Interviewer: The target is a gammaproteobacterial ribonuclease P protein component: MSDTNFPRQVRLLTAGDFSRVFERADAKAQTSQLLILARRNDLGIARMGLVVAKKHAKRAVDRNQIKRIVRESFRHHQSELENFDCVVLSRNGAKDLDKLKLRHMVDQLWTRLGQKSNGNRSRSKQRKA

The starting design is an 81-residue minibinder: PTRLERRLERARREMRATLRQMKREVARVEREARRRGRTRRIRREAEEEIEEVYDEEGDEALDVYDEMEELKELIEEERQQ

In silico complex, binder last:
Amino acid sequence: MSDTNFPRQVRLLTAGDFSRVFERADAKAQTSQLLILARRNDLGIARMGLVVAKKHAKRAVDRNQIKRIVRESFRHHQSELENFDCVVLSRNGAKDLDKLKLRHMVDQLWTRLGQKSNGNRSRSKQRKA
Amino acid sequence: PTRLERRLERARREMRATLRQMKREVARVEREARRRGRTRRIRREAEEEIEEVYDEEGDEALDVYDEMEELKELIEEERQQ
């Protein structure tokens, strides 16, 4: 668990990496409690950055629990997401979900994103009719 | 441009400003860490500090993102009238 849990190479550690996802997301998935924005990369691996706003979860233990659950879910879905840089943002109410509900929610969000990652995207060549 | 389109353009500028501020804060953390040294411990501490910047500044970016999405929806509704 330790060496593949969330190593540095799968983290978005520069603001350039983070901001490019906001500037142009190629895919998104969301609920009322979580937003995931994704932008394709050329790295052949999935990477993730995480935002758990202090105004929605003032206690560090609550924020760290959300981060742990999201990171563990990401680890299990990495092969489905190999071409995406992802930013996960918590909204109000995420800390109030129990662990199993939060895990299930984020697993579903990753699966929706992974379906978008696998296709040969032809949106730029798509004819408008 | 319509009033809604001007509001959307203002929100886009706000997003760019928020992201620039985040870049400055991350750069400051990185410079401070390099001044302290290059040990594994110092790098890990800097990475944790960067994640704190994301928690603070990313919330602002999310607020602006939601405003932009709402404006896009309103503009699309206006066009279908």

How does it sit?

Designer: Binder helix 2 makes most of the contacts. Its acidic residues pair with the target's R8, R11, K28, K54, K55, K67, R71 and R91, while its Y54 and Y65 rest against target F18 and F22, respectively. Helix 1 adds packing along target A15, F18, S19 and F22. Every structure and binding outcome here comes from computation, not measurement.

Interviewer: With that as the parent, is E30→D + Y54→E neutral for binding?

Designer: No, it's predicted to be detrimental. Binder Y54 packs against target F18 and hydrogen-bonds to the backbone of target L12 and T14; glutamate loses those bonds and only grazes F18. Binder E30 hardly makes contact to begin with, so the missing ring is the likelier cause.

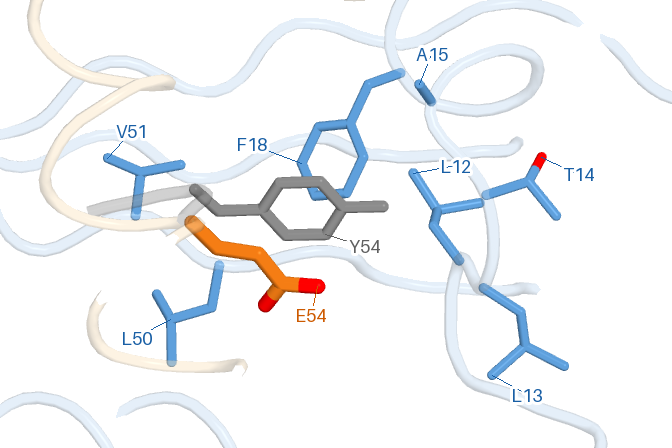
Y54→E near target L12, T14 and F18, with the old side chain gray, the new one orange and target residues blue. The close-ups each come from a single predicted structure, whose polar contacts are dashed; a bond that most other predictions lack is treated as absent in the text.

Interviewer: Does E56→K + A61→Q + E69→F leave binding intact?

Designer: No, it severely impairs predicted binding. The mutations at binder 56 and 69 remove salt bridges to target K54 and K28, although the phenylalanine still lies against K28. Glutamine at binder 61 scarcely reaches target F22, where alanine fits snugly.

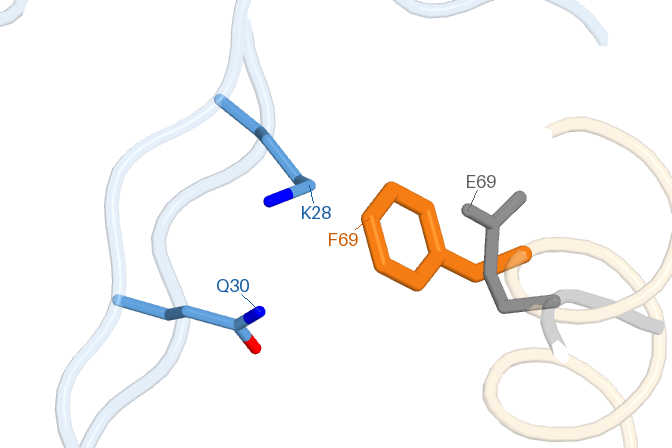
E69→F beside target K28 and Q30.

Interviewer: Compare K23→E + R43→M + L62→E with the parent. Which binds more tightly?

Designer: The parent, by a wide predicted margin. Binder 62 leaves target L89 for H56, and a charge is plausibly a poor substitute in that hydrophobic contact. Binder E23 hydrogen-bonds to the backbone of target A15, while binder 43 loses a faint touch on target R8.

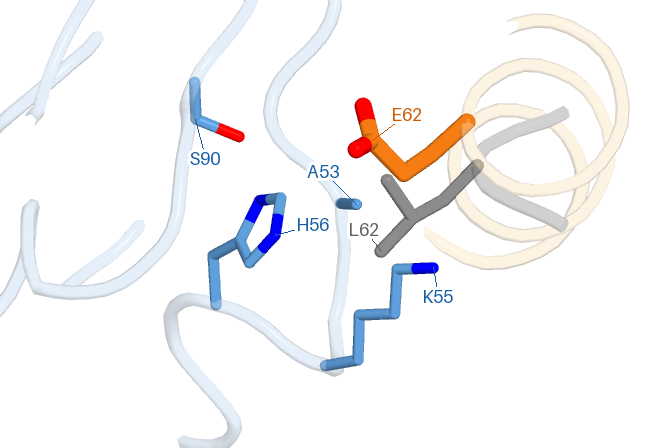
L62→E near target K55, H56 and S90, with the old binder laid onto the new pose.

Interviewer: Any binding benefit from M22→L + D55→W + E69→D?

Designer: None; it's a major predicted liability. Binder D55 hydrogen-bonds to the backbone of target V52 and pairs with target K67. Tryptophan packs nearby but supplies neither interaction. Binder L22 also loses target F18, whereas binder D69 keeps the bridge to target K28.

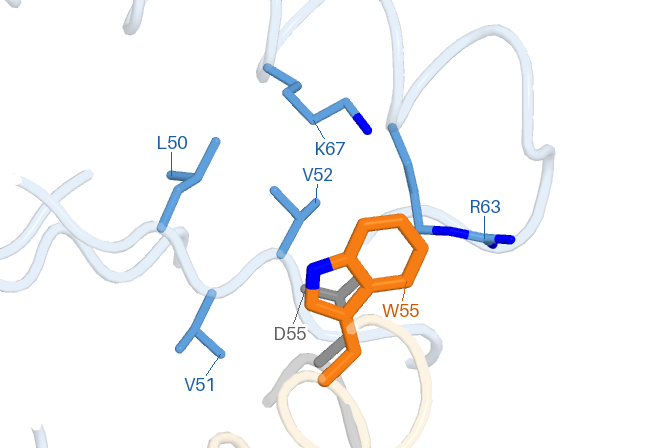
D55→W among target V51, V52, R63 and K67.

Interviewer: In what direction, if any, would E51→W + G58→K move binding?

Designer: Sharply downward in the prediction, with no reliable placement of the binder. Tryptophan cannot reproduce binder E51's salt bridge to target R71. Binder G58 lies near target V51 and L89, where a lysine may not fit.

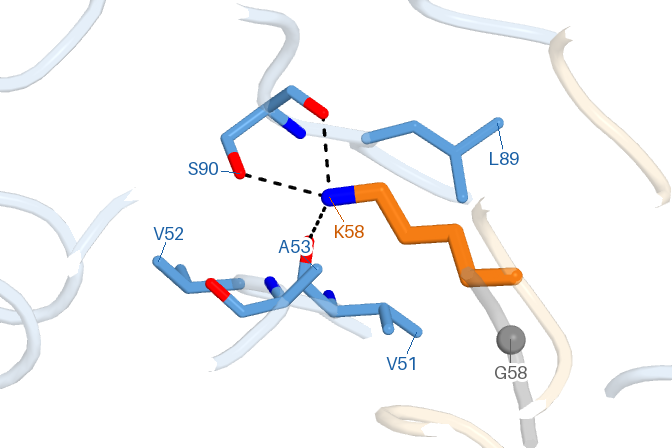
G58→K near target V51, V52 and L89.

Interviewer: How does R40→V + E47→P + E51→D look for binding?

Designer: Very poor, as modelled. Proline at binder 47 gives up the bridges to target R8 and R11 and the packing against L13, and may disturb the helix. Binder D51 still reaches target R71, and binder 40 has no stable contact either way, so I suspect the proline.

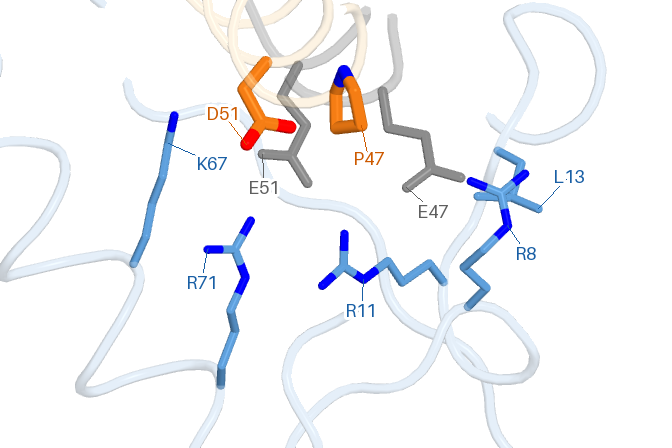
E51→D and E47→P near target R8, R11, K67 and R71.

Interviewer: Is D55→M + A61→N a neutral change?

Designer: No, it's predicted to be highly detrimental. Methionine lies against target V52 and R63 but lacks the aspartate's backbone hydrogen bond and its bridge to target K67. Binder N61 still meets target F22. Packing alone again seems a poor replacement for that carboxylate.

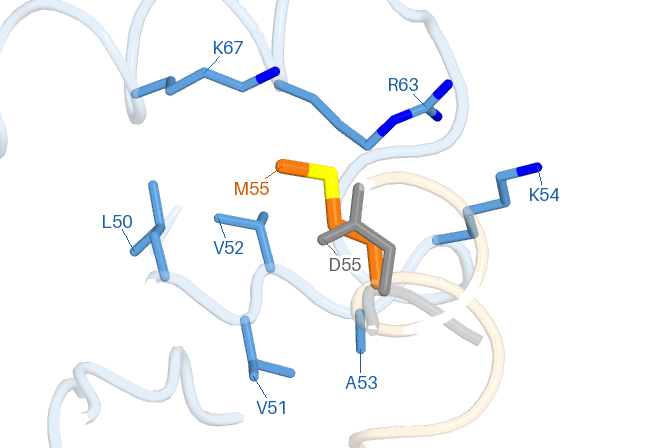
D55→M beside target V52, R63 and K67.

Interviewer: Does binding survive E47→D + E69→P?

Designer: No, predicted binding falls steeply, and the pose is uncertain. The shorter acid might not reach target R8 and R11. Proline removes the partner of target K28 and lacks the backbone NH a helix needs, but these effects can't be separated.

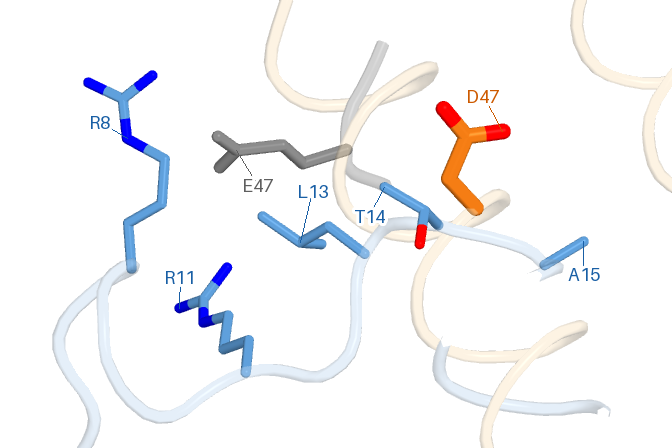
E47→D near target R8, R11 and L13, with the variant laid onto the parent's pose.

Interviewer: Which binds more tightly, D55→I + D59→N + L62→Y or the parent?

Designer: The parent is predicted to, by far, and the candidate has no dependable pose. It removes the acids facing target K67 and K55 and enlarges the side chain against target L89. Losing binder D55 fits the earlier pattern, though the other mutations may contribute.

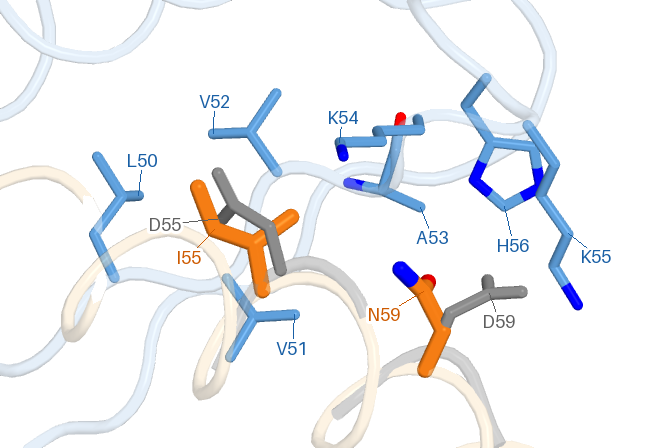
D55→I and D59→N along target V52, A53, K54 and K55.

Interviewer: Is anything gained from L19→V + D66→P + E69→R?

Designer: No, a large loss is predicted, without a trustworthy pose. Valine shortens the side chain resting on target S19 and F22. Proline replaces the partner of target R91 within a helix, and arginine brings a like charge toward target K28. Any of these could matter.

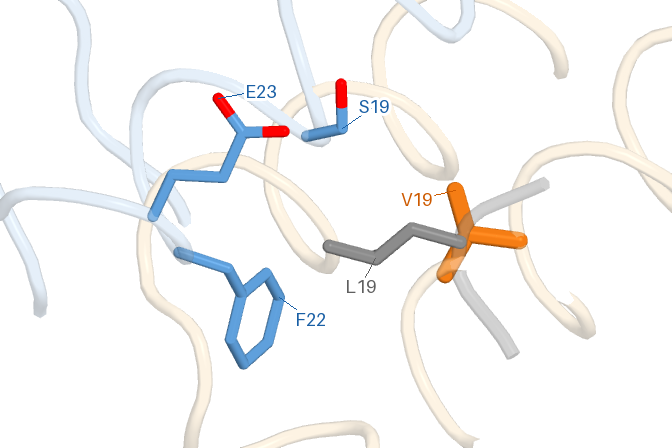
L19→V near target S19, F22 and E23, with the variant laid onto the parent's pose.

Interviewer: Which way would Y54→M + Y65→M move binding?

Designer: Far downward, by prediction. The methionines keep some packing against target F18, F22 and L37. However, binder 54 loses its hydrogen bonds to the target backbone, and binder 65 loses target L35 and its hydrogen bond to K28. Flexible chains apparently don't replace these rings.

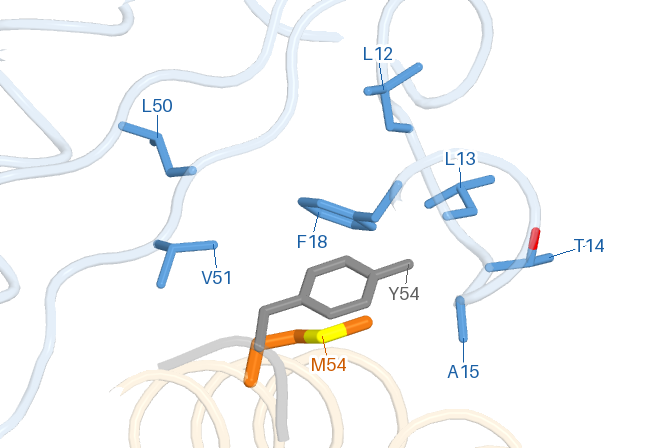
Y54→M near target L12, T14 and F18.

Interviewer: What is the outlook for E56→D + A61→E + Y65→R?

Designer: Bleak: predicted binding deteriorates greatly, with no settled pose. Binder 61 and 65 face the hydrophobic patch of target F22, L35 and L37, where burying charges would probably be costly. The acid facing target K54 also gets shorter.

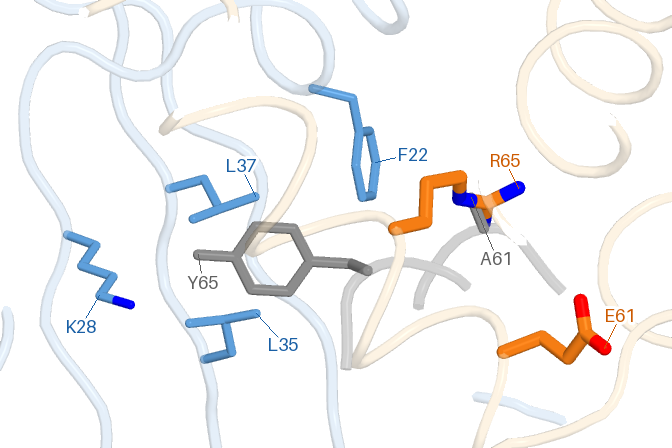
Y65→R and A61→E near target F22, K28, L35 and L37, with the variant laid onto the parent's pose.

Interviewer: Is R40→T + E51→K neutral as far as binding goes?

Designer: No, it's strongly detrimental in the model. Binder 40 stays off the interface, which points to the charge reversal at 51. The bridge to target R71 disappears, and the lysine only brushes target K67, another positive residue.

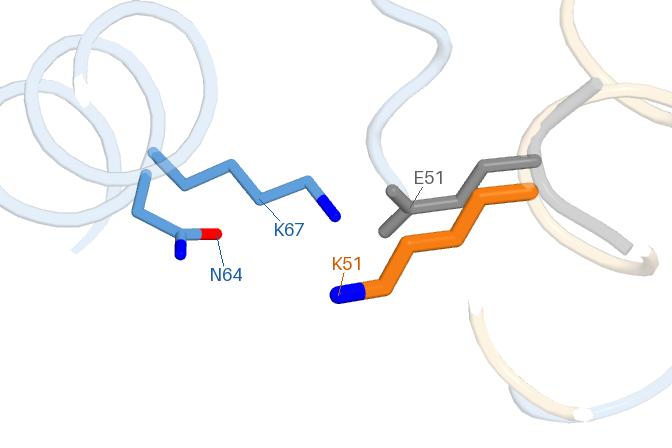
E51→K near target N64 and K67, with the old binder laid onto the new pose.

Interviewer: Does K23→I + D59→V leave binding intact?

Designer: No, it impairs predicted binding. Binder I23 still rests on target A15. Binder V59 keeps the packing against target A53 and K55 but loses the salt bridge to K55, and that short, branched side chain may offer little in return.

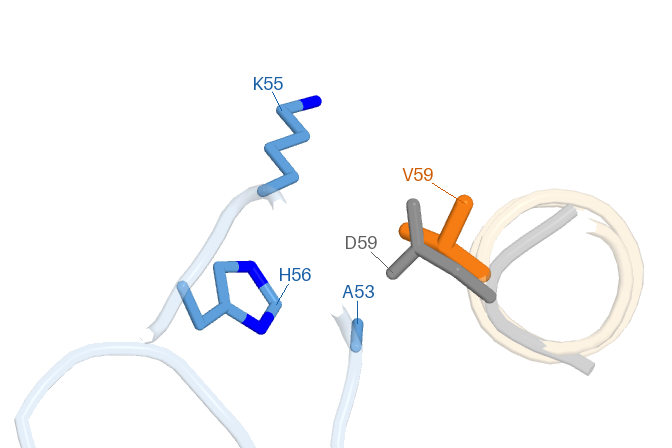
D59→V beside target A53, K55 and H56.

Interviewer: Between E47→W + D55→V and the parent, which holds more tightly?

Designer: The parent, by a large computed margin; the candidate can't be placed with confidence. Hydrophobic side chains replace the acids serving target R8, R11 and K67, plausibly leaving those charges without partners.

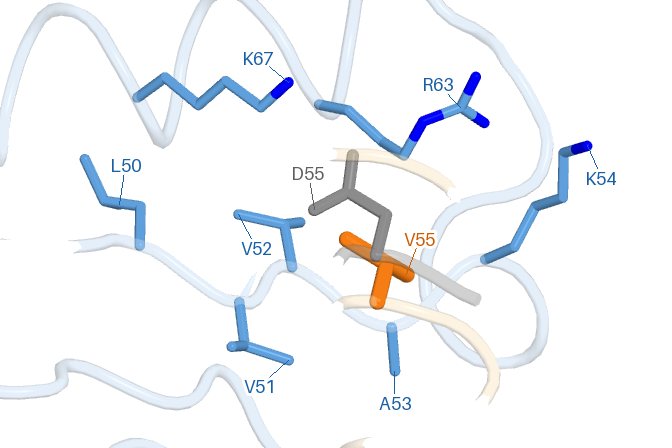
D55→V near target V52, R63 and K67.

Interviewer: Any benefit from L19→H + R43→D + D59→R?

Designer: None; the predicted penalty is heavy. Binder H19 stays against target S19 and F22, though it is more polar than leucine, and binder 43 loses only a glancing contact. Binder R59 lies along target K55 but leaves A53, and neither it nor binder D63 now bridges to K55. No mutation is isolated as the cause.

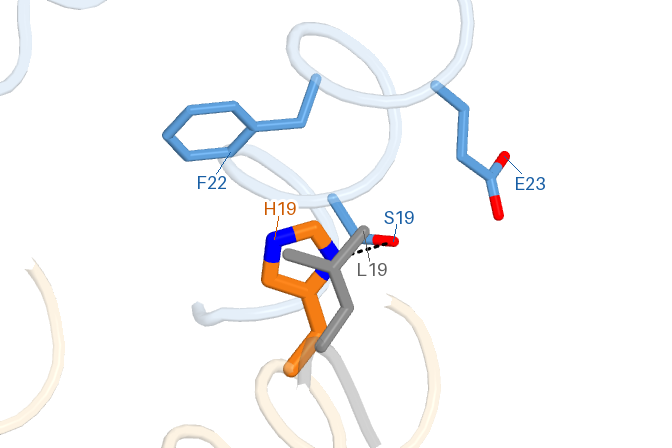
L19→H beside target S19, F22 and E23.

Interviewer: In what direction would K23→E + Y65→W move binding?

Designer: Upward, as predicted, so this candidate becomes the parent. Tryptophan gives up target F22 and the hydrogen bond to K28, but packs against K28, L35 and L37; its broad ring may suit that strand surface. Binder E23 keeps target A15 and adds a hydrogen bond to target S19. K23→E also appears in a much poorer candidate, so its own value is unclear.

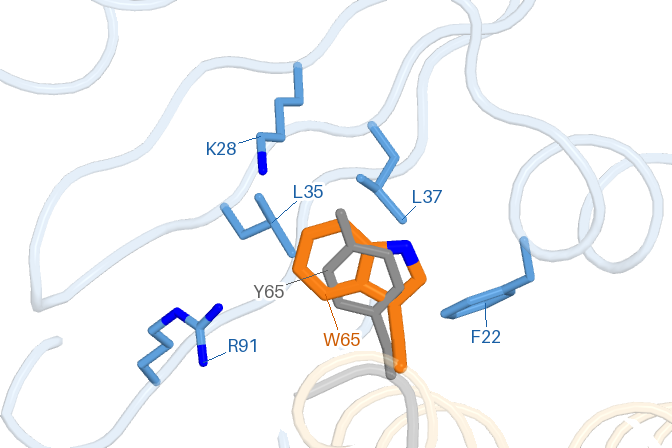
Y65→W among target F22, K28, L35 and L37.

Interviewer: On that parent, how does E23→K + D59→K + D66→S look?

Designer: Promising: predicted binding improves, and these mutations are kept. Binder 23 returns to lysine, dropping the bond to target S19, and binder S66 only skims target R91. Binder K59 packs against target A53, K55 and now H56, despite the like charge on K55. Binder M22 regains target F18, and binder E56 trades its salt bridge to target K54 for a backbone hydrogen bond.

The packing may compensate, but with the bridges to target K55 and R91 also gone, the contacts don't fully explain the gain. Length or positive charge at binder 59 is no general rule either, given the arginine candidate.

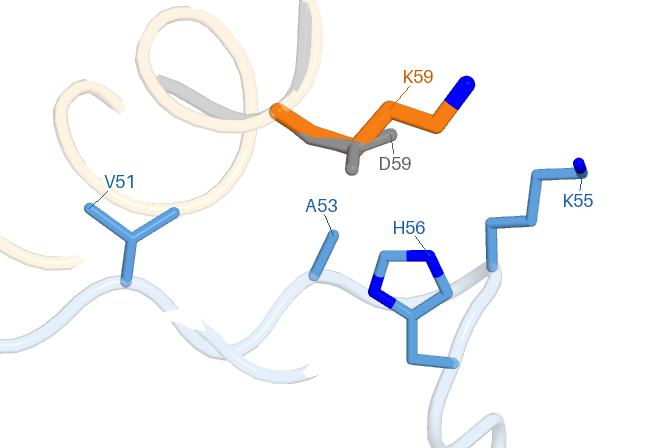
D59→K beside target A53, K55 and H56.

Interviewer: Which design is best overall?

Designer: That last candidate: PTRLERRLERARREMRATLRQMKREVARVEREARRRGRTRRIRREAEEEIEEVYDEEGKEALDVWSEMEELKELIEEERQQ

It differs from the start by D59→K + Y65→W + D66→S. Its predicted binding is far stronger, and its modelled interface is confident.

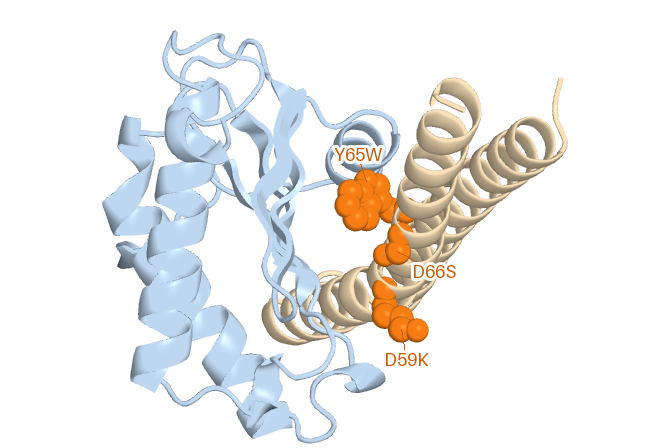
The final complex, with the target pale blue, the binder pale orange and side chains that differ from the start as orange spheres.

Interviewer: What does this target want from a binder?

Designer: The predictions favor well-placed acids alongside aromatic packing, though mutations always come in groups, so individual roles are inferred. Binder E47 pairs with target R8, E51 with target K67 and R71, and E69 with target K28. Binder D55 and E56 hydrogen-bond to the target backbone at V52 and K54, with D55 also bridging to K67.

For packing, they favor tyrosine at binder 54 against target A15 and F18, and a large aromatic at 65, tryptophan in the best design, against target K28, L35 and L37. Binder L19 and the small A61 cover target F22, binder M22 meets target F18, and binder L62 meets target L89. Not every salt bridge is needed, since the best design has lysine at 59 and serine at 66.

They disfavor prolines in helix 2, hydrophobic replacements for binder D55, charge reversal at 51, and charged side chains at 54, 61, 62 or 65. Binder 58 is probably safest left as glycine.